Recognition of a Lon N-terminal domain by a minibinder

The starting design is a 67-residue minibinder with no well-defined position on its target, a Lon N-terminal domain-containing protein from a Flavobacteriales bacterium. The sequence used may be just one domain of that protein.

Target: MYAVFPLNIVVLPEECVALHLFEPRYRQLFKDHKEGEEFVIVRQHQGKRSEFGTLVYIEKIVNEFPDETVDVIVKGSSIVRINEFHELYPNKLYSGVDVEINEINAEPNKELQEEFKKYLLSSKKRHVKEHSNSLFYIANRLELDTDTKNEMIEHLNGESINRFLLNQIKFLSKIREQESLLDQNFYLN

Starting design: SKKERKLEILREALEYVKRSPNKHFKLDIDLDDDISAAIFIESKHGLTKEEAIAELERMIKEVENEQ

None of these binders has been made or assayed, and all structures and binding effects are computed. Each step mutates the incumbent, the best design so far, and is judged against it. Mutations are always in the binder, and target residues are identified as such.

Step 1. Arg5→Ile/Asp33→Ala/Glu42→Met removes charges from the first helix and from loops, where no contacts can yet be assigned. Predicted binding is weaker, and the starting design stays. The variant also lacks a settled position, so the structures offer no explanation.

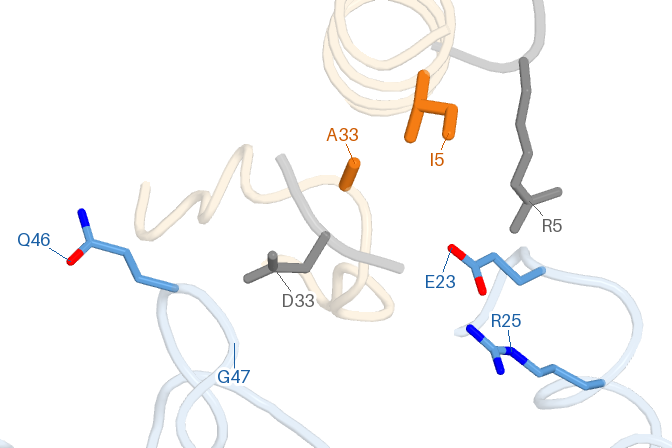
Asp33→Ala and Arg5→Ile near target Glu23, Arg25, Gln46 and Gly47, with old side chains gray, new ones orange and target residues blue. Here and below, any dashes link polar atoms that lie close in one sampled model; a bond that most other predictions lack is treated as absent in the text.

Step 2. Ala38→Thr alters a residue of the second strand that has no established partner. Predicted affinity rises sharply, and the variant becomes the incumbent. The binder now takes a defined position, with Thr38 against target Phe5 and Leu7. Threonine favors strand geometry and offers a little more surface than alanine, and both properties may help.

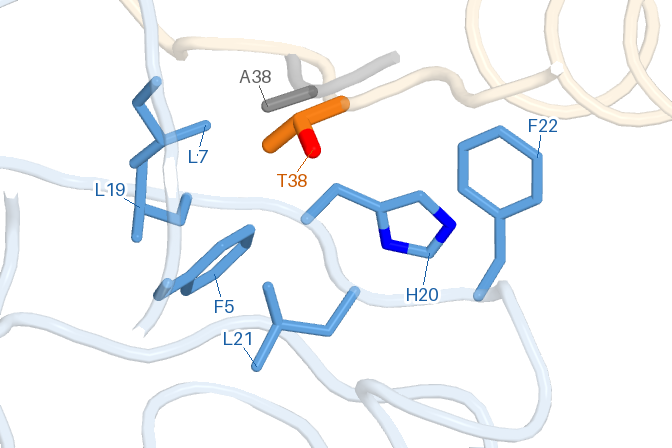
Ala38→Thr with target Phe5, Leu7 and Leu19 through Phe22.

Step 3. The mutations are Asp28→Gln/Ala37→Val/Thr38→Tyr. Asp28, in the first strand, touches target Asn8 and hydrogen-bonds to its backbone. Ala37, in a loop, lies on target Phe22 and bonds through its backbone to target Glu23, while Thr38 meets target Phe5 and Leu7. The set is predicted to be strongly deleterious. The binder loses its defined position, perhaps because larger side chains crowd the interface.

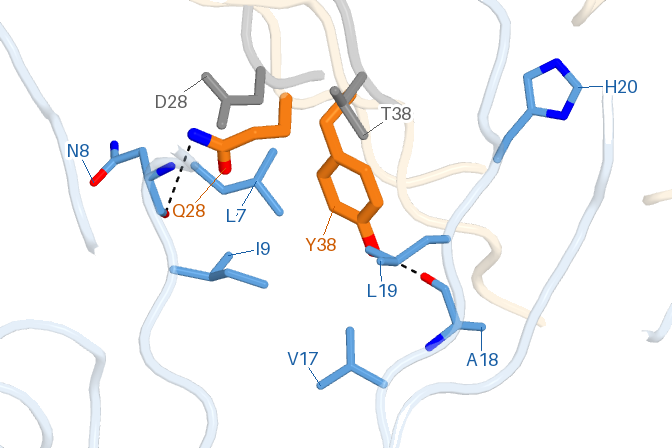
Thr38→Tyr and Asp28→Gln with target Leu7 through Ile9 and Val17 through His20.

Step 4. Asp28→Ser/Ser36→Asp/Ala37→Phe revisits the partners of target Asn8 and Phe22, along with loop residue Ser36, which only grazes target Glu23 and Arg25. The variant is predicted to bind much worse. No reliable arrangement emerges. An acid near target Glu23 and a ring in place of a methyl are both possible causes.

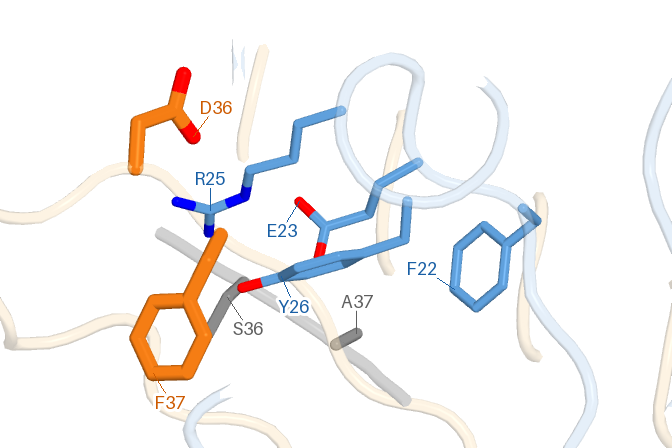
Ala37→Phe and Ser36→Asp, laid onto the earlier design's pose, with target Phe22, Glu23, Arg25 and Tyr26.

Step 5. Glu12→Lys/Ile35→Arg/Ser36→Gly changes the first helix and the loop. Glu12 rests on target Phe22 near the like-charged target Asp67, the Ile35 backbone bonds to target Arg25, and Ser36 makes only glancing contact. Predicted binding is stronger, and all three mutations are carried forward. Arg35 lies against target Pro6 and Gln44, bonds to the Gln44 backbone, and uses its own backbone to engage target Arg25 and Tyr26. Lys12 stays on target Phe22, though near the positive target Arg27. Binder Asp33 gains a hydrogen bond to target Gln44, and Asp34 trades its salt bridge with target Arg25 for a backbone bond. A better-anchored loop is a plausible reason, but no mutation can be credited alone.

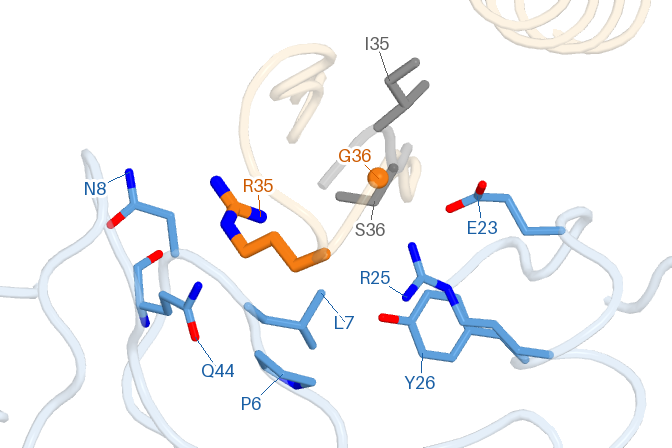
Ile35→Arg and Ser36→Gly, with the old binder laid onto the new pose, near target Pro6, Arg25, Tyr26 and Gln44.

Step 6. In Tyr16→Glu/Ala37→Tyr/Ile41→Lys, the outgoing helical tyrosine contacts target His20, Phe65 and Asp71 and hydrogen-bonds to the last. Ala37 lies on target Phe22, and Ile41 pairs its strand backbone with target Ala18 while touching that residue and target Asp71. Predicted affinity falls steeply. The complex becomes ill-defined, possibly in part because an acid replaces an aromatic hydrogen-bond donor beside target Asp71.

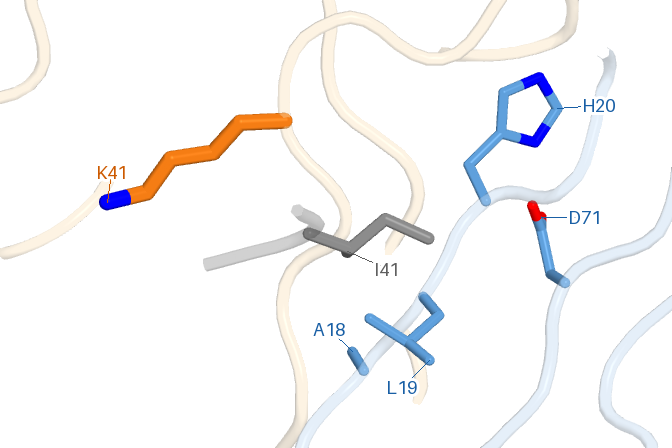
Ile41→Lys with target Ala18, Leu19, His20 and Asp71.

Step 7. Ala13→Asp/Asp33→Gln/Phe40→Met replaces a helical methyl on target Phe22, the loop's hydrogen bond to target Gln44, and a strand ring against target Leu7, Ile9 and Leu19. The effect is predicted to be severely deleterious, and the binder no longer settles in place. Pressing a carboxylate against target Phe22 could be costly, although the other changes may contribute.

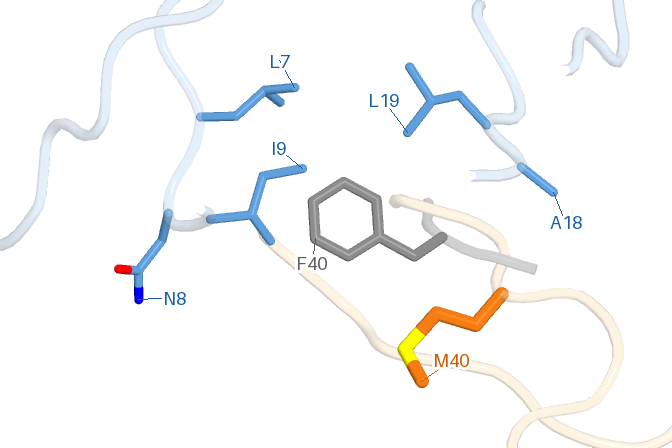
Phe40→Met, laid onto the earlier design's pose, with target Leu7, Ile9, Ala18 and Leu19.

Step 8. Ala37→Gln alone lengthens the residue that contacts target Phe22 and bonds to target Glu23. Predicted binding is far weaker. Gln37 touches target Glu23 but loses the hydrogen bond and the Phe22 contact. Binder Thr38 gains a bond to the backbone of target His20, while Ile39 stops packing against that histidine. In this setting, glutamine seems to disturb the seating of the adjoining strand.

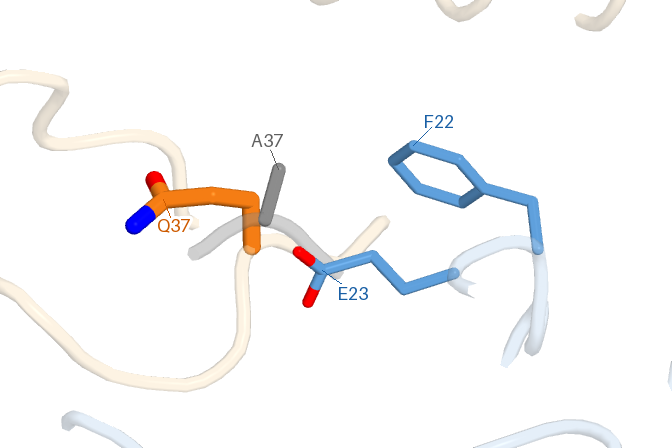
Ala37→Gln with target Phe22 and Glu23.

Step 9. Arg35→Gly/Gly36→Ile/Ile41→Thr removes the side chain lying on target Pro6 and Gln44, enlarges the glycine that skims target Glu23 and Arg25, and alters the partner of target Ala18 and Asp71. The variant is predicted to bind far worse. Its placement is uncertain, perhaps because the loop loses both an anchor and the backbone freedom at position 36.

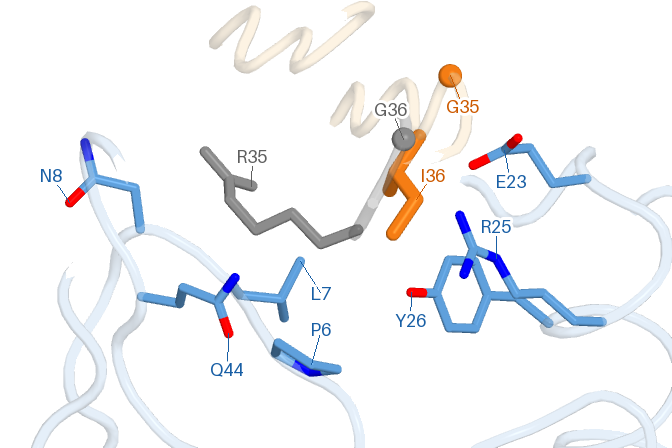
Arg35→Gly and Gly36→Ile, laid onto the earlier design's pose, with target Pro6, Glu23, Arg25 and Gln44.

Step 10. Ala37→Arg puts a long, positive side chain at the contact with target Phe22 and Glu23. Predicted affinity drops markedly, and no dependable complex remains. Any attraction to the glutamate apparently fails to offset the cost of fitting arginine here.

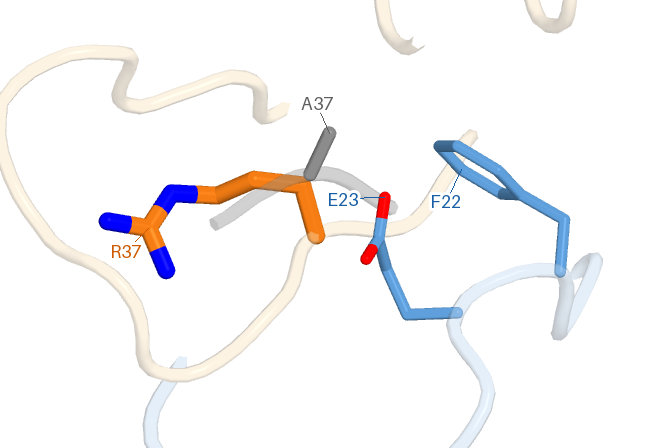
Ala37→Arg with target Phe22 and Glu23.

Step 11. Arg35→Ala/Ala37→Val/Phe40→Met changes the residues that meet target Pro6 and Gln44, target Phe22, and target Leu7, Ile9 and Leu19, respectively. Predicted binding is much weaker. Without a defined arrangement, the cost of losing the arginine cannot be separated from the other effects.

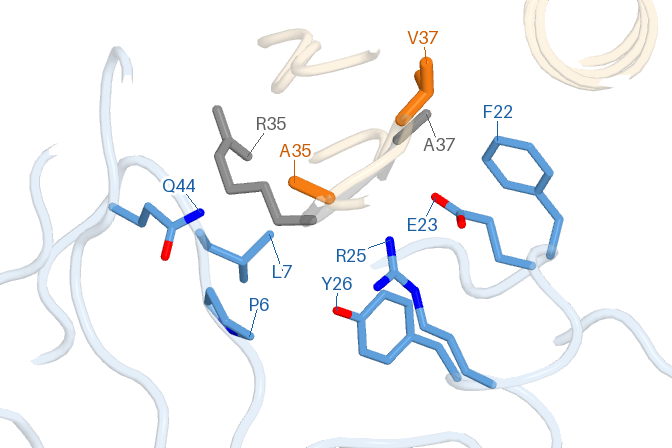
Arg35→Ala and Ala37→Val with target Pro6, Phe22, Glu23 and Gln44.

Step 12. Asp28→Gln/Arg35→Gly/Thr38→Ile acts on the bond to target Asn8, the loop's hold on target Pro6 and Gln44, and the contact with target Phe5 and Leu7. The combination is predicted to be highly deleterious. Gln28 touches target Asn8 without bonding, Gly35 merely brushes the surface, and Ile38 keeps only target Leu7. Binder Asp33 also loses target Gln44, and Ile39 loses its packing on target His20 and Phe22. The interface appears to loosen in several places at once.

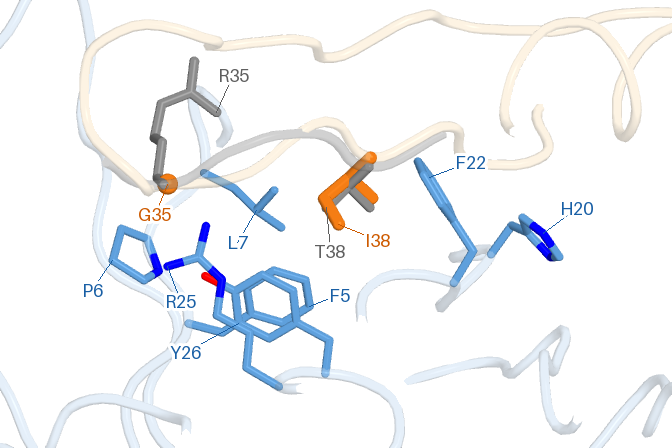
Arg35→Gly and Thr38→Ile with target Phe5, Pro6, Leu7, His20 and Arg25.

Step 13. Ile9→Ala/Thr38→Tyr/Phe40→Met trims a helical contact with target Phe22 and replaces the strand residues flanking target Leu7. Predicted affinity falls a long way. As in step 3, a variant bearing Tyr38 finds no settled position, which suggests limited room there without isolating the cause.

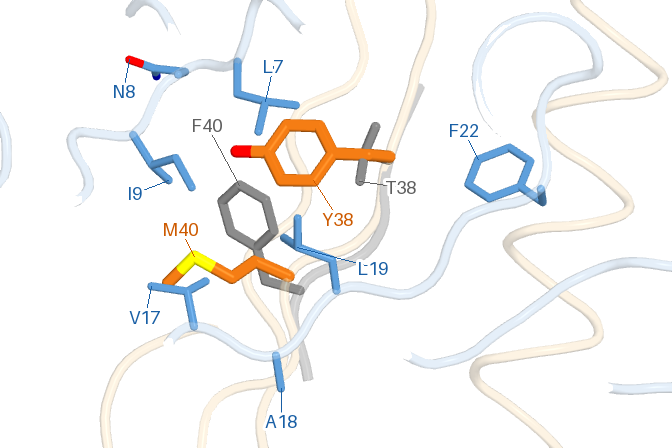
Thr38→Tyr and Phe40→Met with target Leu7, Ile9, Val17 and Leu19.

Step 14. Ala37→Gln/Phe40→Gln/Ser43→Asn replaces the alanine on target Phe22, the ring on target Leu7, Ile9 and Leu19, and a loop serine with no lasting contact. The set is predicted to be beneficial and gives the new incumbent. Gln37 touches target Glu23 and retains the backbone bond, Gln40 lies against target Ile9 and Val17, and Asn43 has no steady partner. Binder Asp28 gains target Ile9, and Asp33 gains packing and a hydrogen bond at target Gln46. Backbone bonds from Asp34 to target Arg25 and from Arg35 to target Tyr26 disappear, as does the Thr38 contact with target Phe5. Since Gln37 alone was predicted to be harmful, its effect evidently depends on its companions. Removing the ring at position 40 may let the strand reseat.

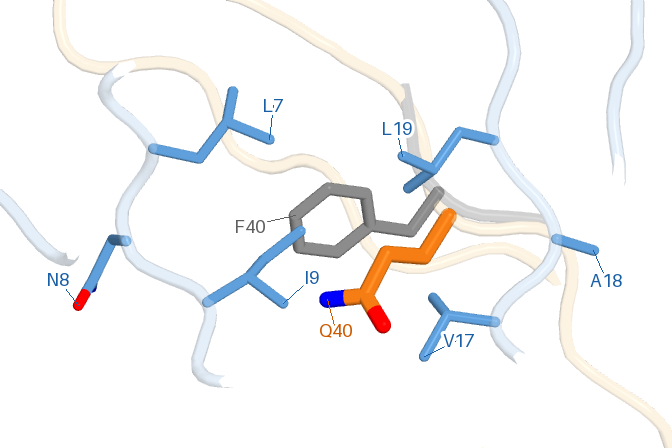
Phe40→Gln with target Leu7 through Ile9 and Val17 through Leu19.

Step 15. Ile9→Val shortens a helical side chain resting on target Phe22. The mutation is predicted to be neutral, and the incumbent stands. Valine keeps the contact, so the extra carbon seems dispensable. Binder Arg5 also moves away from the like-charged target Arg25, with no evident net benefit.

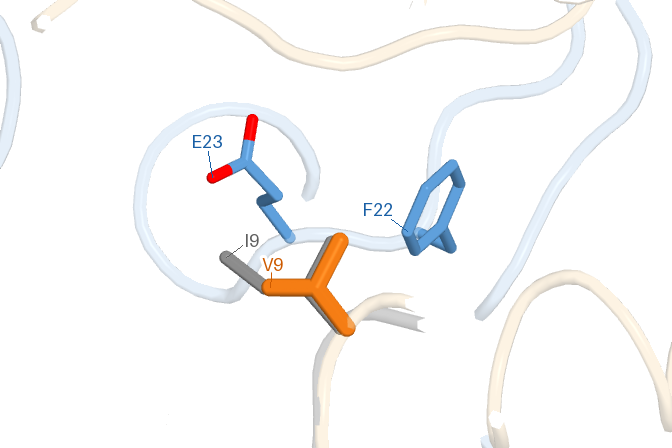
Ile9→Val with target Phe22 and Glu23.

Step 16. The mutations are Arg19→Tyr/Asp33→Leu/Ile39→Pro. Helical Arg19 touches target Phe65, forms a salt bridge with target Asp67 and bonds to target Thr69. Asp33 bonds to target Gln44 and the backbone of target Gln46 and Gly47, and Ile39 pairs backbones with target His20. The variant is predicted to bind much worse and has no clear placement. Proline lacks the amide hydrogen used in strand pairing, leucine cannot accept side-chain hydrogen bonds, and tyrosine is uncharged, so each could contribute.

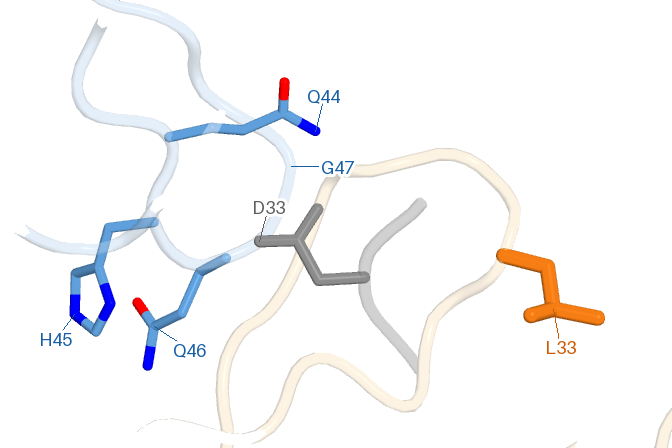
Asp33→Leu, laid onto the earlier design's pose, with target Gln44 through Gly47.

Step 17. Arg5→Ile/Lys12→Glu/Gly36→Ile alters residues that in this incumbent form salt bridges with target Glu23 and Asp67 and a backbone bond with target Pro6, respectively. Predicted binding is far weaker. Ile5 makes no lasting contact, Glu12 leaves target Phe22 and sits near the like-charged target Asp67, and Ile36 touches target Pro6 and Gln44 without the backbone bond. Binder Asp33 loses target Gln46. Lost charge pairing and a displaced loop probably outweigh new contacts with target Leu7 and Asn8.

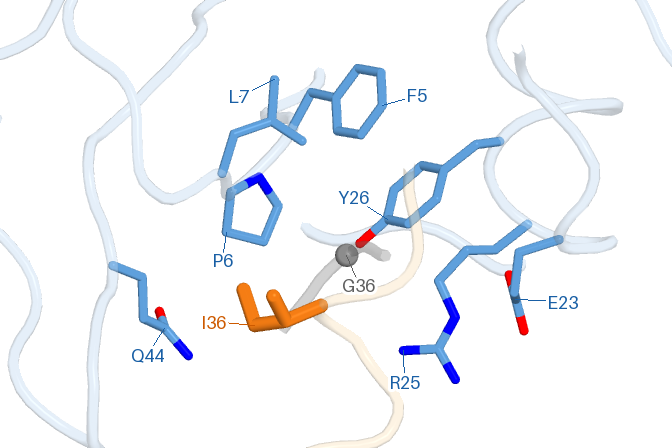
Gly36→Ile with target Pro6, Glu23, Arg25 and Gln44.

Step 18. Ala13→Leu/Gly36→Lys/Gln37→Ser changes the partners of target Phe22, Pro6 and Glu23, respectively. Predicted affinity falls sharply. Leu13 stays on target Phe22, Lys36 bonds to the backbone of target Gln44, and Ser37 touches target Phe22 and Glu23. Binder Arg35 gains a salt bridge with target Glu87. However, the backbone bonds at positions 36 and 37 vanish, and Lys12 loses target Phe22 and Asp67. These losses seem to matter more than the additions.

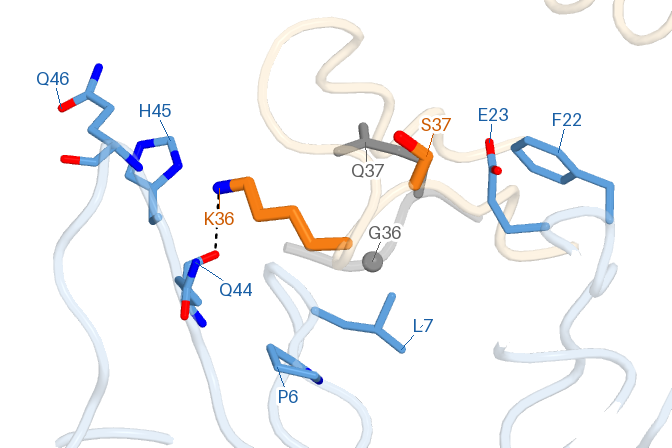
Gly36→Lys and Gln37→Ser with target Pro6, Phe22, Glu23 and Gln44.

The best design is that of step 14, carrying Glu12→Lys/Ile35→Arg/Ser36→Gly/Ala37→Gln/Thr38 in place of alanine/Phe40→Gln/Ser43→Asn. It is predicted to bind far better than the start, through a well-defined interface.

Final design: SKKERKLEILRKALEYVKRSPNKHFKLDIDLDDDRGQTIQIENKHGLTKEEAIAELERMIKEVENEQ

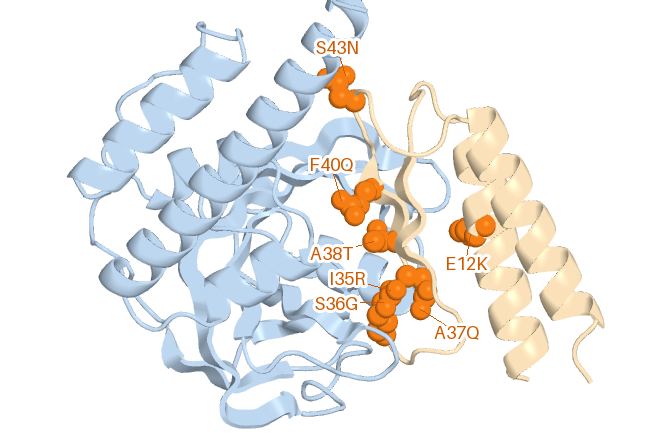
The final complex, with the target pale blue, the binder pale orange and side chains that differ from the start as orange spheres.

The predictions favor a binder that extends the target's sheet, with Ile39 and Ile41 pairing their backbones with target His20 and Ala18. Compact Thr38, the only individually demonstrated gain, meets target Leu7 and bonds to the His20 backbone. Glutamine at 37 is favored only in company with Gln40 and Asn43.

The remaining preferences rest mostly on contacts and combined mutations. Around target Phe22, the models favor isoleucine or valine at binder position 9 and alanine at 13. Tyr16 supplies a ring and a hydrogen bond at target Asp71, while positive side chains at 5, 12 and 19 pair with target Glu23 and Asp67. Aspartates at 28 and 33 accept bonds from the target backbone, Arg35 reaches target Pro6 and Gln44, and Gly36 bonds closely to that proline. The predictions argue against proline in the pairing strand, tyrosine at 38, bulk at 36, aromatic residues or arginine at 37, and stripping the side chain from 35.